Designing a Minibinder for a Vigna Protein

The target was a Replication factor A C-terminal domain-containing protein from Vigna.

Target sequence: MAEGSRRRVMCTILSVDHTDMFYRVCTVCERTLPNPSSTCHSSNPPSKRLFRILMSVATDTEVFTAVCFDRVARLLFGCSADEFFNFAKLHPFSGITLNEIMEGEMFTMSLSKSKNANAQHVRIASAVPLSSSFEPAINVLKQCYQTPHASQS

Starting binder sequence: SEIEEIVEIILEIIEKNTGDPETAVEEVQDVVPPTVSEDEIFEIIREVMKKSSKSQRVFVVQVLFSVL

All structures and binding effects described here were predicted by computation, and none was measured.

1. With E38->R/M49->I, the binder was predicted to bind far more tightly. The starting design could not be placed reliably on the target, but now I49, in helix 3, lay against target T12. R38 made no lasting contact. Isoleucine's branched, less flexible side chain may have helped seat the helix, though neither replacement was tested alone. This design became the baseline, the best so far.

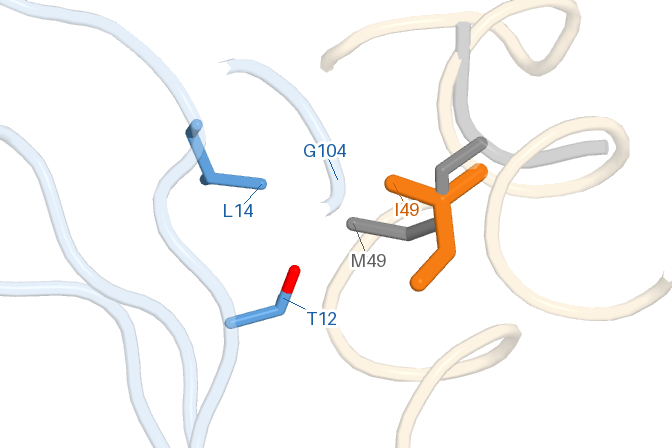
M49->I near target T12, L14 and G104, with the old side chain gray, the new one orange and target residues blue. Only one of the repeated predictions is pictured each time, with dashes for its possible hydrogen bonds; the text follows the consensus of the predictions, so the two can differ.

2. E27->Q/F42->L scored above the baseline and replaced it. Position 27, in helix 2, stayed off the interface. In helix 3, the smaller but still hydrophobic L42 met target M106, L130 and S131, as phenylalanine had. Binder V61 gained contact with target D60, while K50 lost a hydrogen bond to the target E100 backbone and V58 left target V63. These shifts did not clearly explain the gain.

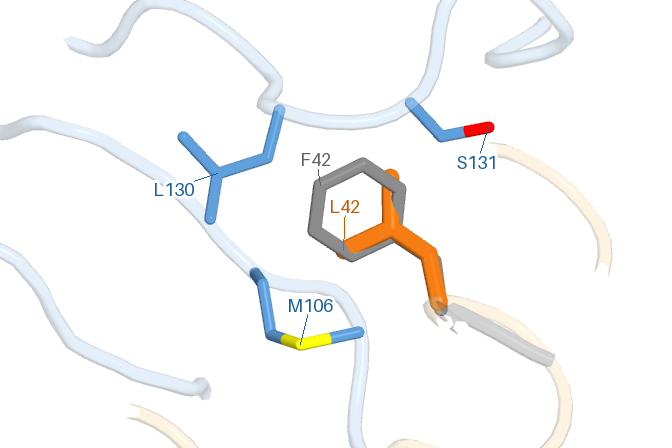
F42->L beside target M106, L130 and S131.

3. The predicted effect of I49->V/L68->F was strongly negative. I49 had touched target T12 and the terminal L68 had touched target M10, but the variant had no dependable binding position. Valine may have been too short at one site, or phenylalanine too bulky at the other.

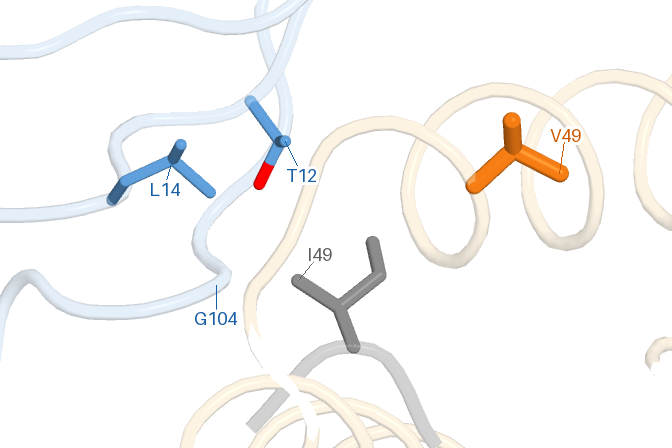
I49->V overlaid on the baseline pose, with target T12, L14 and G104.

4. D39->S/R57->W ranked far worse. D39, in helix 3, had hydrogen-bonded to target S132, including its backbone, whereas the shorter, uncharged serine made no lasting contact. In helix 4, W57 kept arginine's contact with target L14 and added V63, but lacked its salt bridge to target E103. The lost hydrogen bonds or the bulky ring could have been responsible.

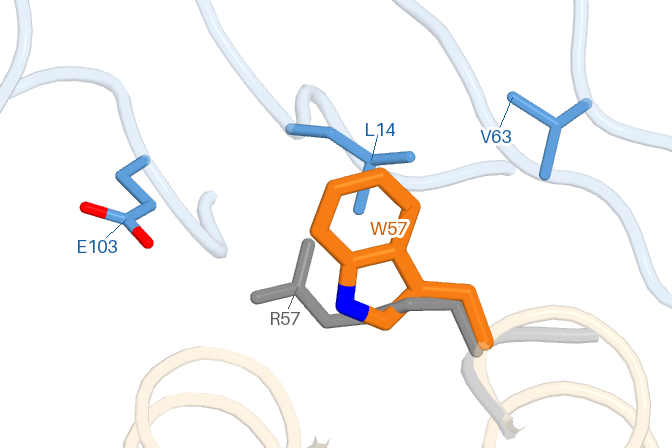
R57->W among target L14, V63 and E103.

5. E15->D/E26->R/R57->N came out far ahead in the prediction and became the baseline. Positions 15 and 26, in helices 1 and 2, had no persistent target contact before or after. N57 stayed against target L14 and gave up the salt bridge to E103, so that bridge appeared dispensable. The contacts did not explain the gain, which could have come from any of the replacements.

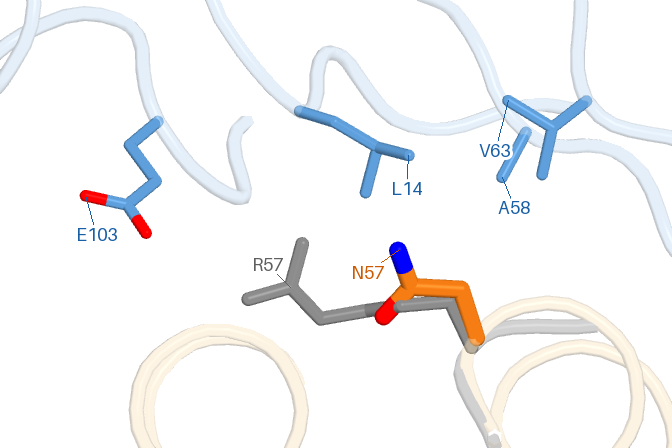
R57->N among target L14, A58, V63 and E103.

6. L42->I/N57->Q scored far below the baseline. I42 still met target M106, L130 and S131, and Q57 still met target L14, but binder V58 and V61 both lost target D60. Moving a branch or lengthening a side chain by one carbon may have been enough to shift helix 4.

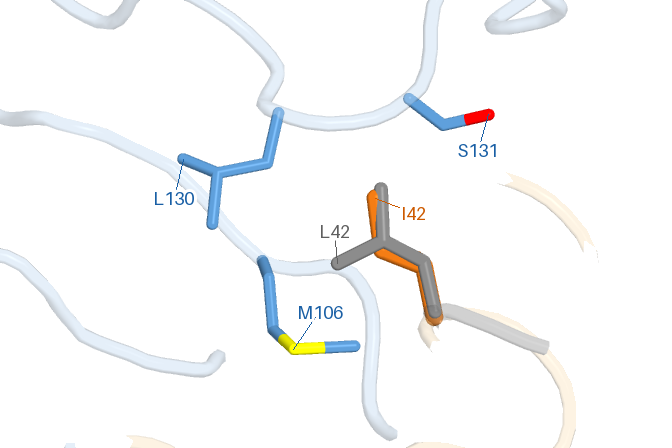
L42->I beside target M106, L130 and S131.

7. With R46->K/I49->R, the binder was predicted to bind much more weakly, and its placement became uncertain. R46, in helix 3, had hydrogen-bonded to the backbone of target E100, I101 and E103, rested against G104 and E105, and formed a salt bridge with E105. Lysine kept the charge but lacked arginine's broad, flat array of hydrogen-bond donors. R49 also introduced a charge where a nonpolar side chain had met target T12.

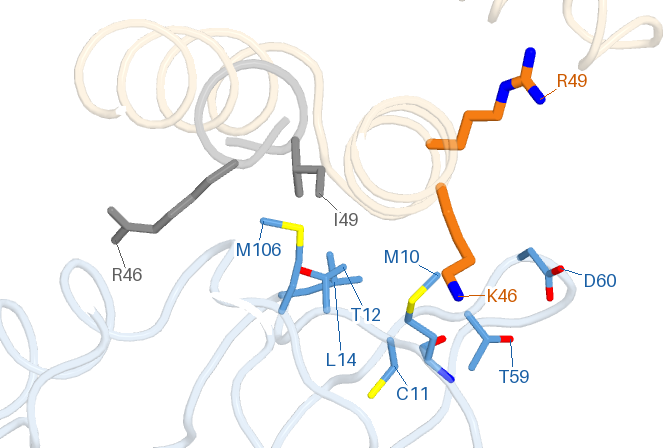
R46->K/I49->R overlaid on the baseline pose, with target M10, C11, T12, L14, T59, D60 and M106.

8. V61->D/F65->Y fell far behind in the prediction, with no reliable binding position. In helix 4, V61 had touched target T59 and D60, and F65 had covered target M10, C11 and M106. Aspartate could have been repelled by D60, while tyrosine's hydroxyl may have suited the nonpolar patch poorly.

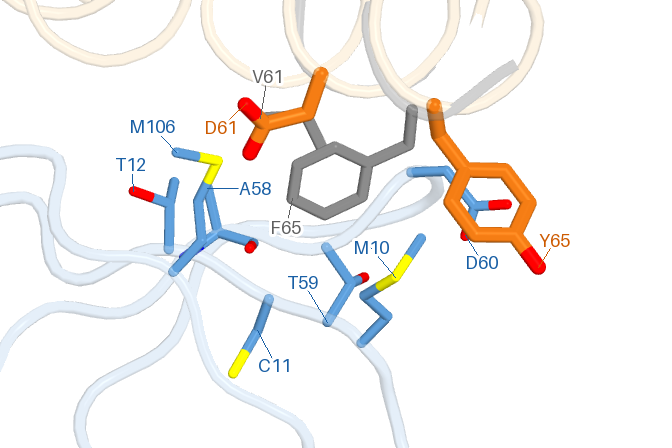
V61->D/F65->Y overlaid on the baseline pose, with target M10, C11, T12, T59, D60 and M106.

9. I45->K/V58->G had a large negative predicted effect. K45, in helix 3, still touched target M106 but brought a charge near that hydrophobic side chain. V58 had lain along target D60, T61 and E62, whereas glycine only grazed V63 and may also have loosened helix 4. Binder V61 and Q62 lost target D60, and new contacts from I49 to target G104 and V61 to target T12 did not compensate.

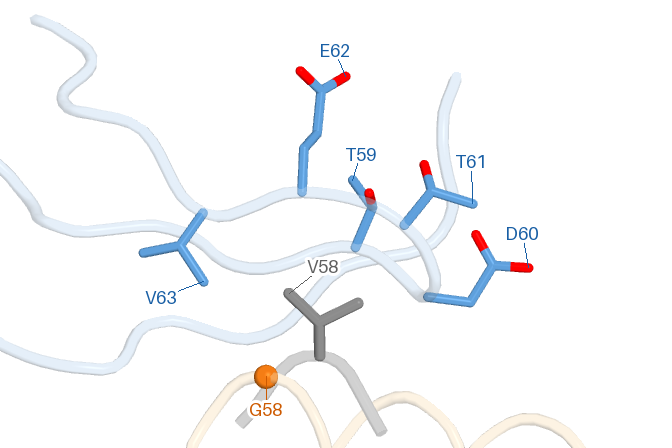
V58->G beside the target stretch from T59 to V63.

10. Q62->R/L68->F ranked much worse. R62, in helix 4, touched target D60 as glutamine had, forming no salt bridge despite the opposite charges. F68 lost leucine's contact with target M10, suggesting that the ring fitted poorly. Binder D39 also lost its hydrogen bond to the target S132 backbone, and V58 left target D60.

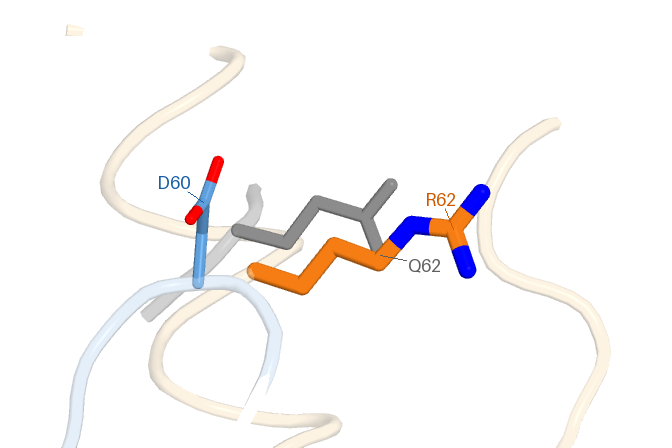
Q62->R beside target D60.

11. D39->H/V61->F scored well below the baseline. H39 lost the hydrogen bonds to target S132. F61 kept target T59 and D60 and reached M10, C11, T12 and M106, but binder V58 and Q62 lost target D60, and F65 lost target C11. The ring may have displaced its neighbors. Neither its wider reach nor a regained bond from binder K50 to the target E100 backbone offset the losses.

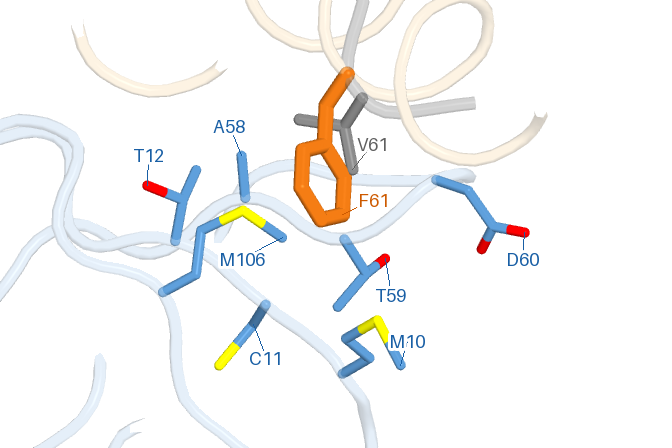
V61->F among target M10, C11, T12, T59, D60 and M106.

12. The variant D39->R/I45->N/K50->Q was predicted to bind far more weakly. R39 gave up target S132 and merely brushed S133, while N45 set a polar amide against target M106. Q50, in helix 3, kept lysine's contact with target E103 and added hydrogen bonds to the E100 and E103 backbone. Binder I49 gained target G104, but R46 lost its bond to the target E103 backbone and V58 lost target D60. The new bonds apparently did not repay these losses.

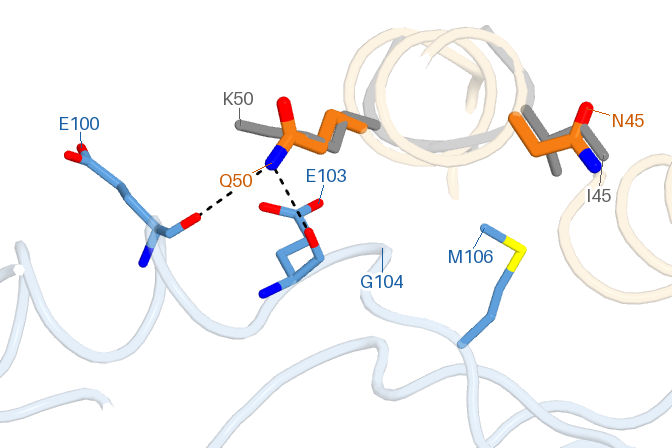
K50->Q/I45->N near target E100, E103, G104 and M106.

13. R46->H/I49->H came out far behind in the prediction, and the binder could no longer be placed with confidence. Shorter and mostly uncharged, histidine probably could not reproduce R46's backbone bonds or its salt bridge to target E105. At 49, it put a polar ring where isoleucine had met target T12.

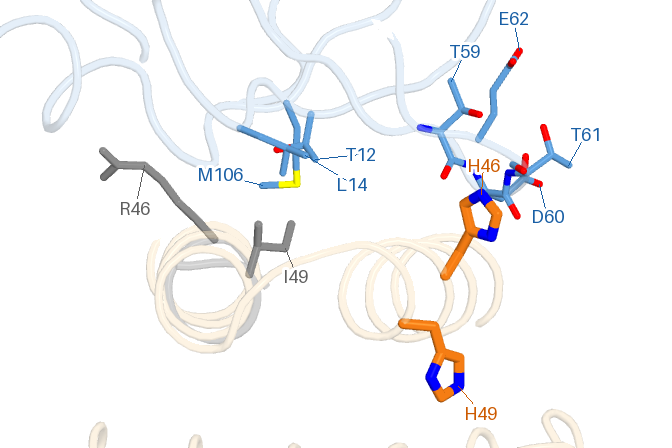
R46->H/I49->H overlaid on the baseline pose, with target T12, L14, T59 to E62 and M106.

14. For D39->P/I49->M, the predicted effect was sharply negative. Proline lost the bonds to target S132 and may have disturbed helix 3. M49 still touched target T12, but binder R46 lost its bonds to the target E100 and E103 backbone, and V58 lost target D60. With proline present, the cost of restoring methionine could not be isolated.

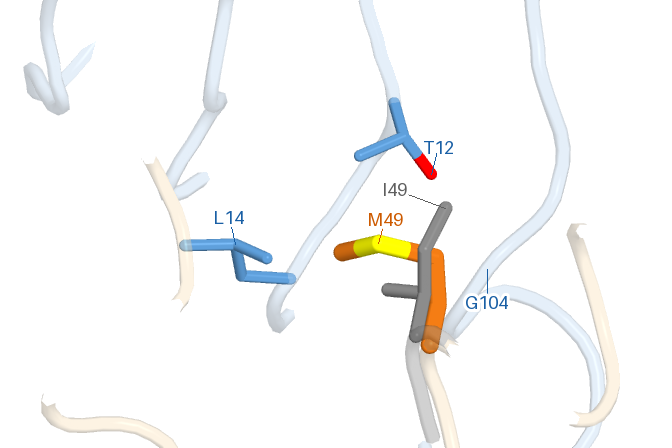
I49->M near target T12, L14 and G104.

15. I45->L/R46->Y/I49->L ranked far below the baseline. L45 kept target M106, and L49 reached G104 and M106 as well as T12. Y46 lay against target G104 and E105 but made neither arginine's hydrogen bonds nor its salt bridge, a plausible cause of the decline. Binder K50 picked up bonds to the target E100 and E103 backbone, while V58 and V61 lost target D60.

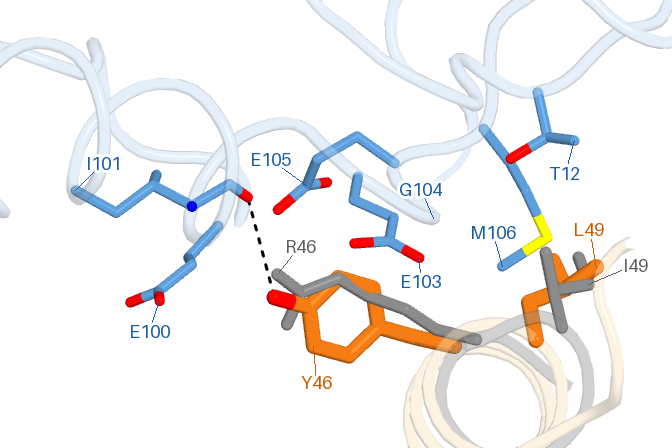
R46->Y/I49->L among target T12, E100, I101, E103, G104, E105 and M106.

16. I41->L/R46->K/Q62->K was predicted to bind much more weakly, with no trustworthy placement. I41, in helix 3, had made no lasting target contact, and Q62 had touched target D60. As in trial 7, lysine replaced R46, which suggested that positive charge alone was insufficient there, although the other replacements may have contributed.

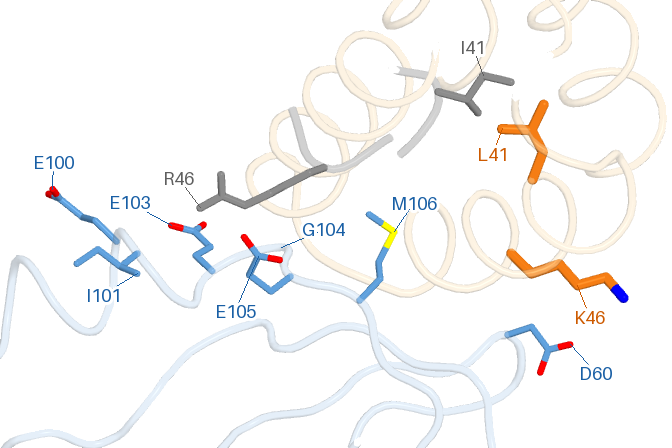
R46->K/I41->L overlaid on the baseline pose, with target D60, E100, I101, E103, G104, E105 and M106.

The best design came from trial 5 and carried the replacements of trials 1, 2 and 5. It ranked far better than the start, and its interface was predicted with confidence.

Final binder sequence: SEIEEIVEIILEIIDKNTGDPETAVRQVQDVVPPTVSRDEILEIIREVIKKSSKSQNVFVVQVLFSVL

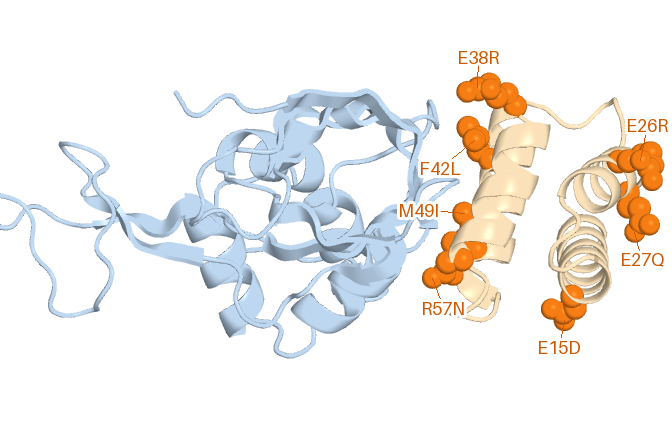
The final complex, with the target pale blue, the binder pale orange and side chains that differ from the start as orange spheres.

The predictions favored an interface carried by binder helices 3 and 4, though no trial isolated a single replacement. In helix 3, they favored arginine at 46, bonding to the backbone of target E100, I101 and E103 and pairing with E105, and aspartate at 39, bonding to target S132. Between and beyond these lay aliphatic side chains: L42 against target M106, L130 and S131, I45 against M106, and I49 against T12. Binder K50 rested on target E103.

In helix 4, the predictions favored a compact asparagine at 57 beside target L14, valines at 58 and 61 and a neutral Q62 around target D60, and phenylalanine at 65 over target M10, C11 and M106. The terminal L68 also met target M10. They disfavored variants that replaced binder D39 or R46, put polar or charged groups at 45, 49 or 61, stripped the side chain from 58, or introduced rings at 57, 61 or 68. Added contacts did not pay in the predictions when they came with the loss of the polar anchors or of the fit around target D60.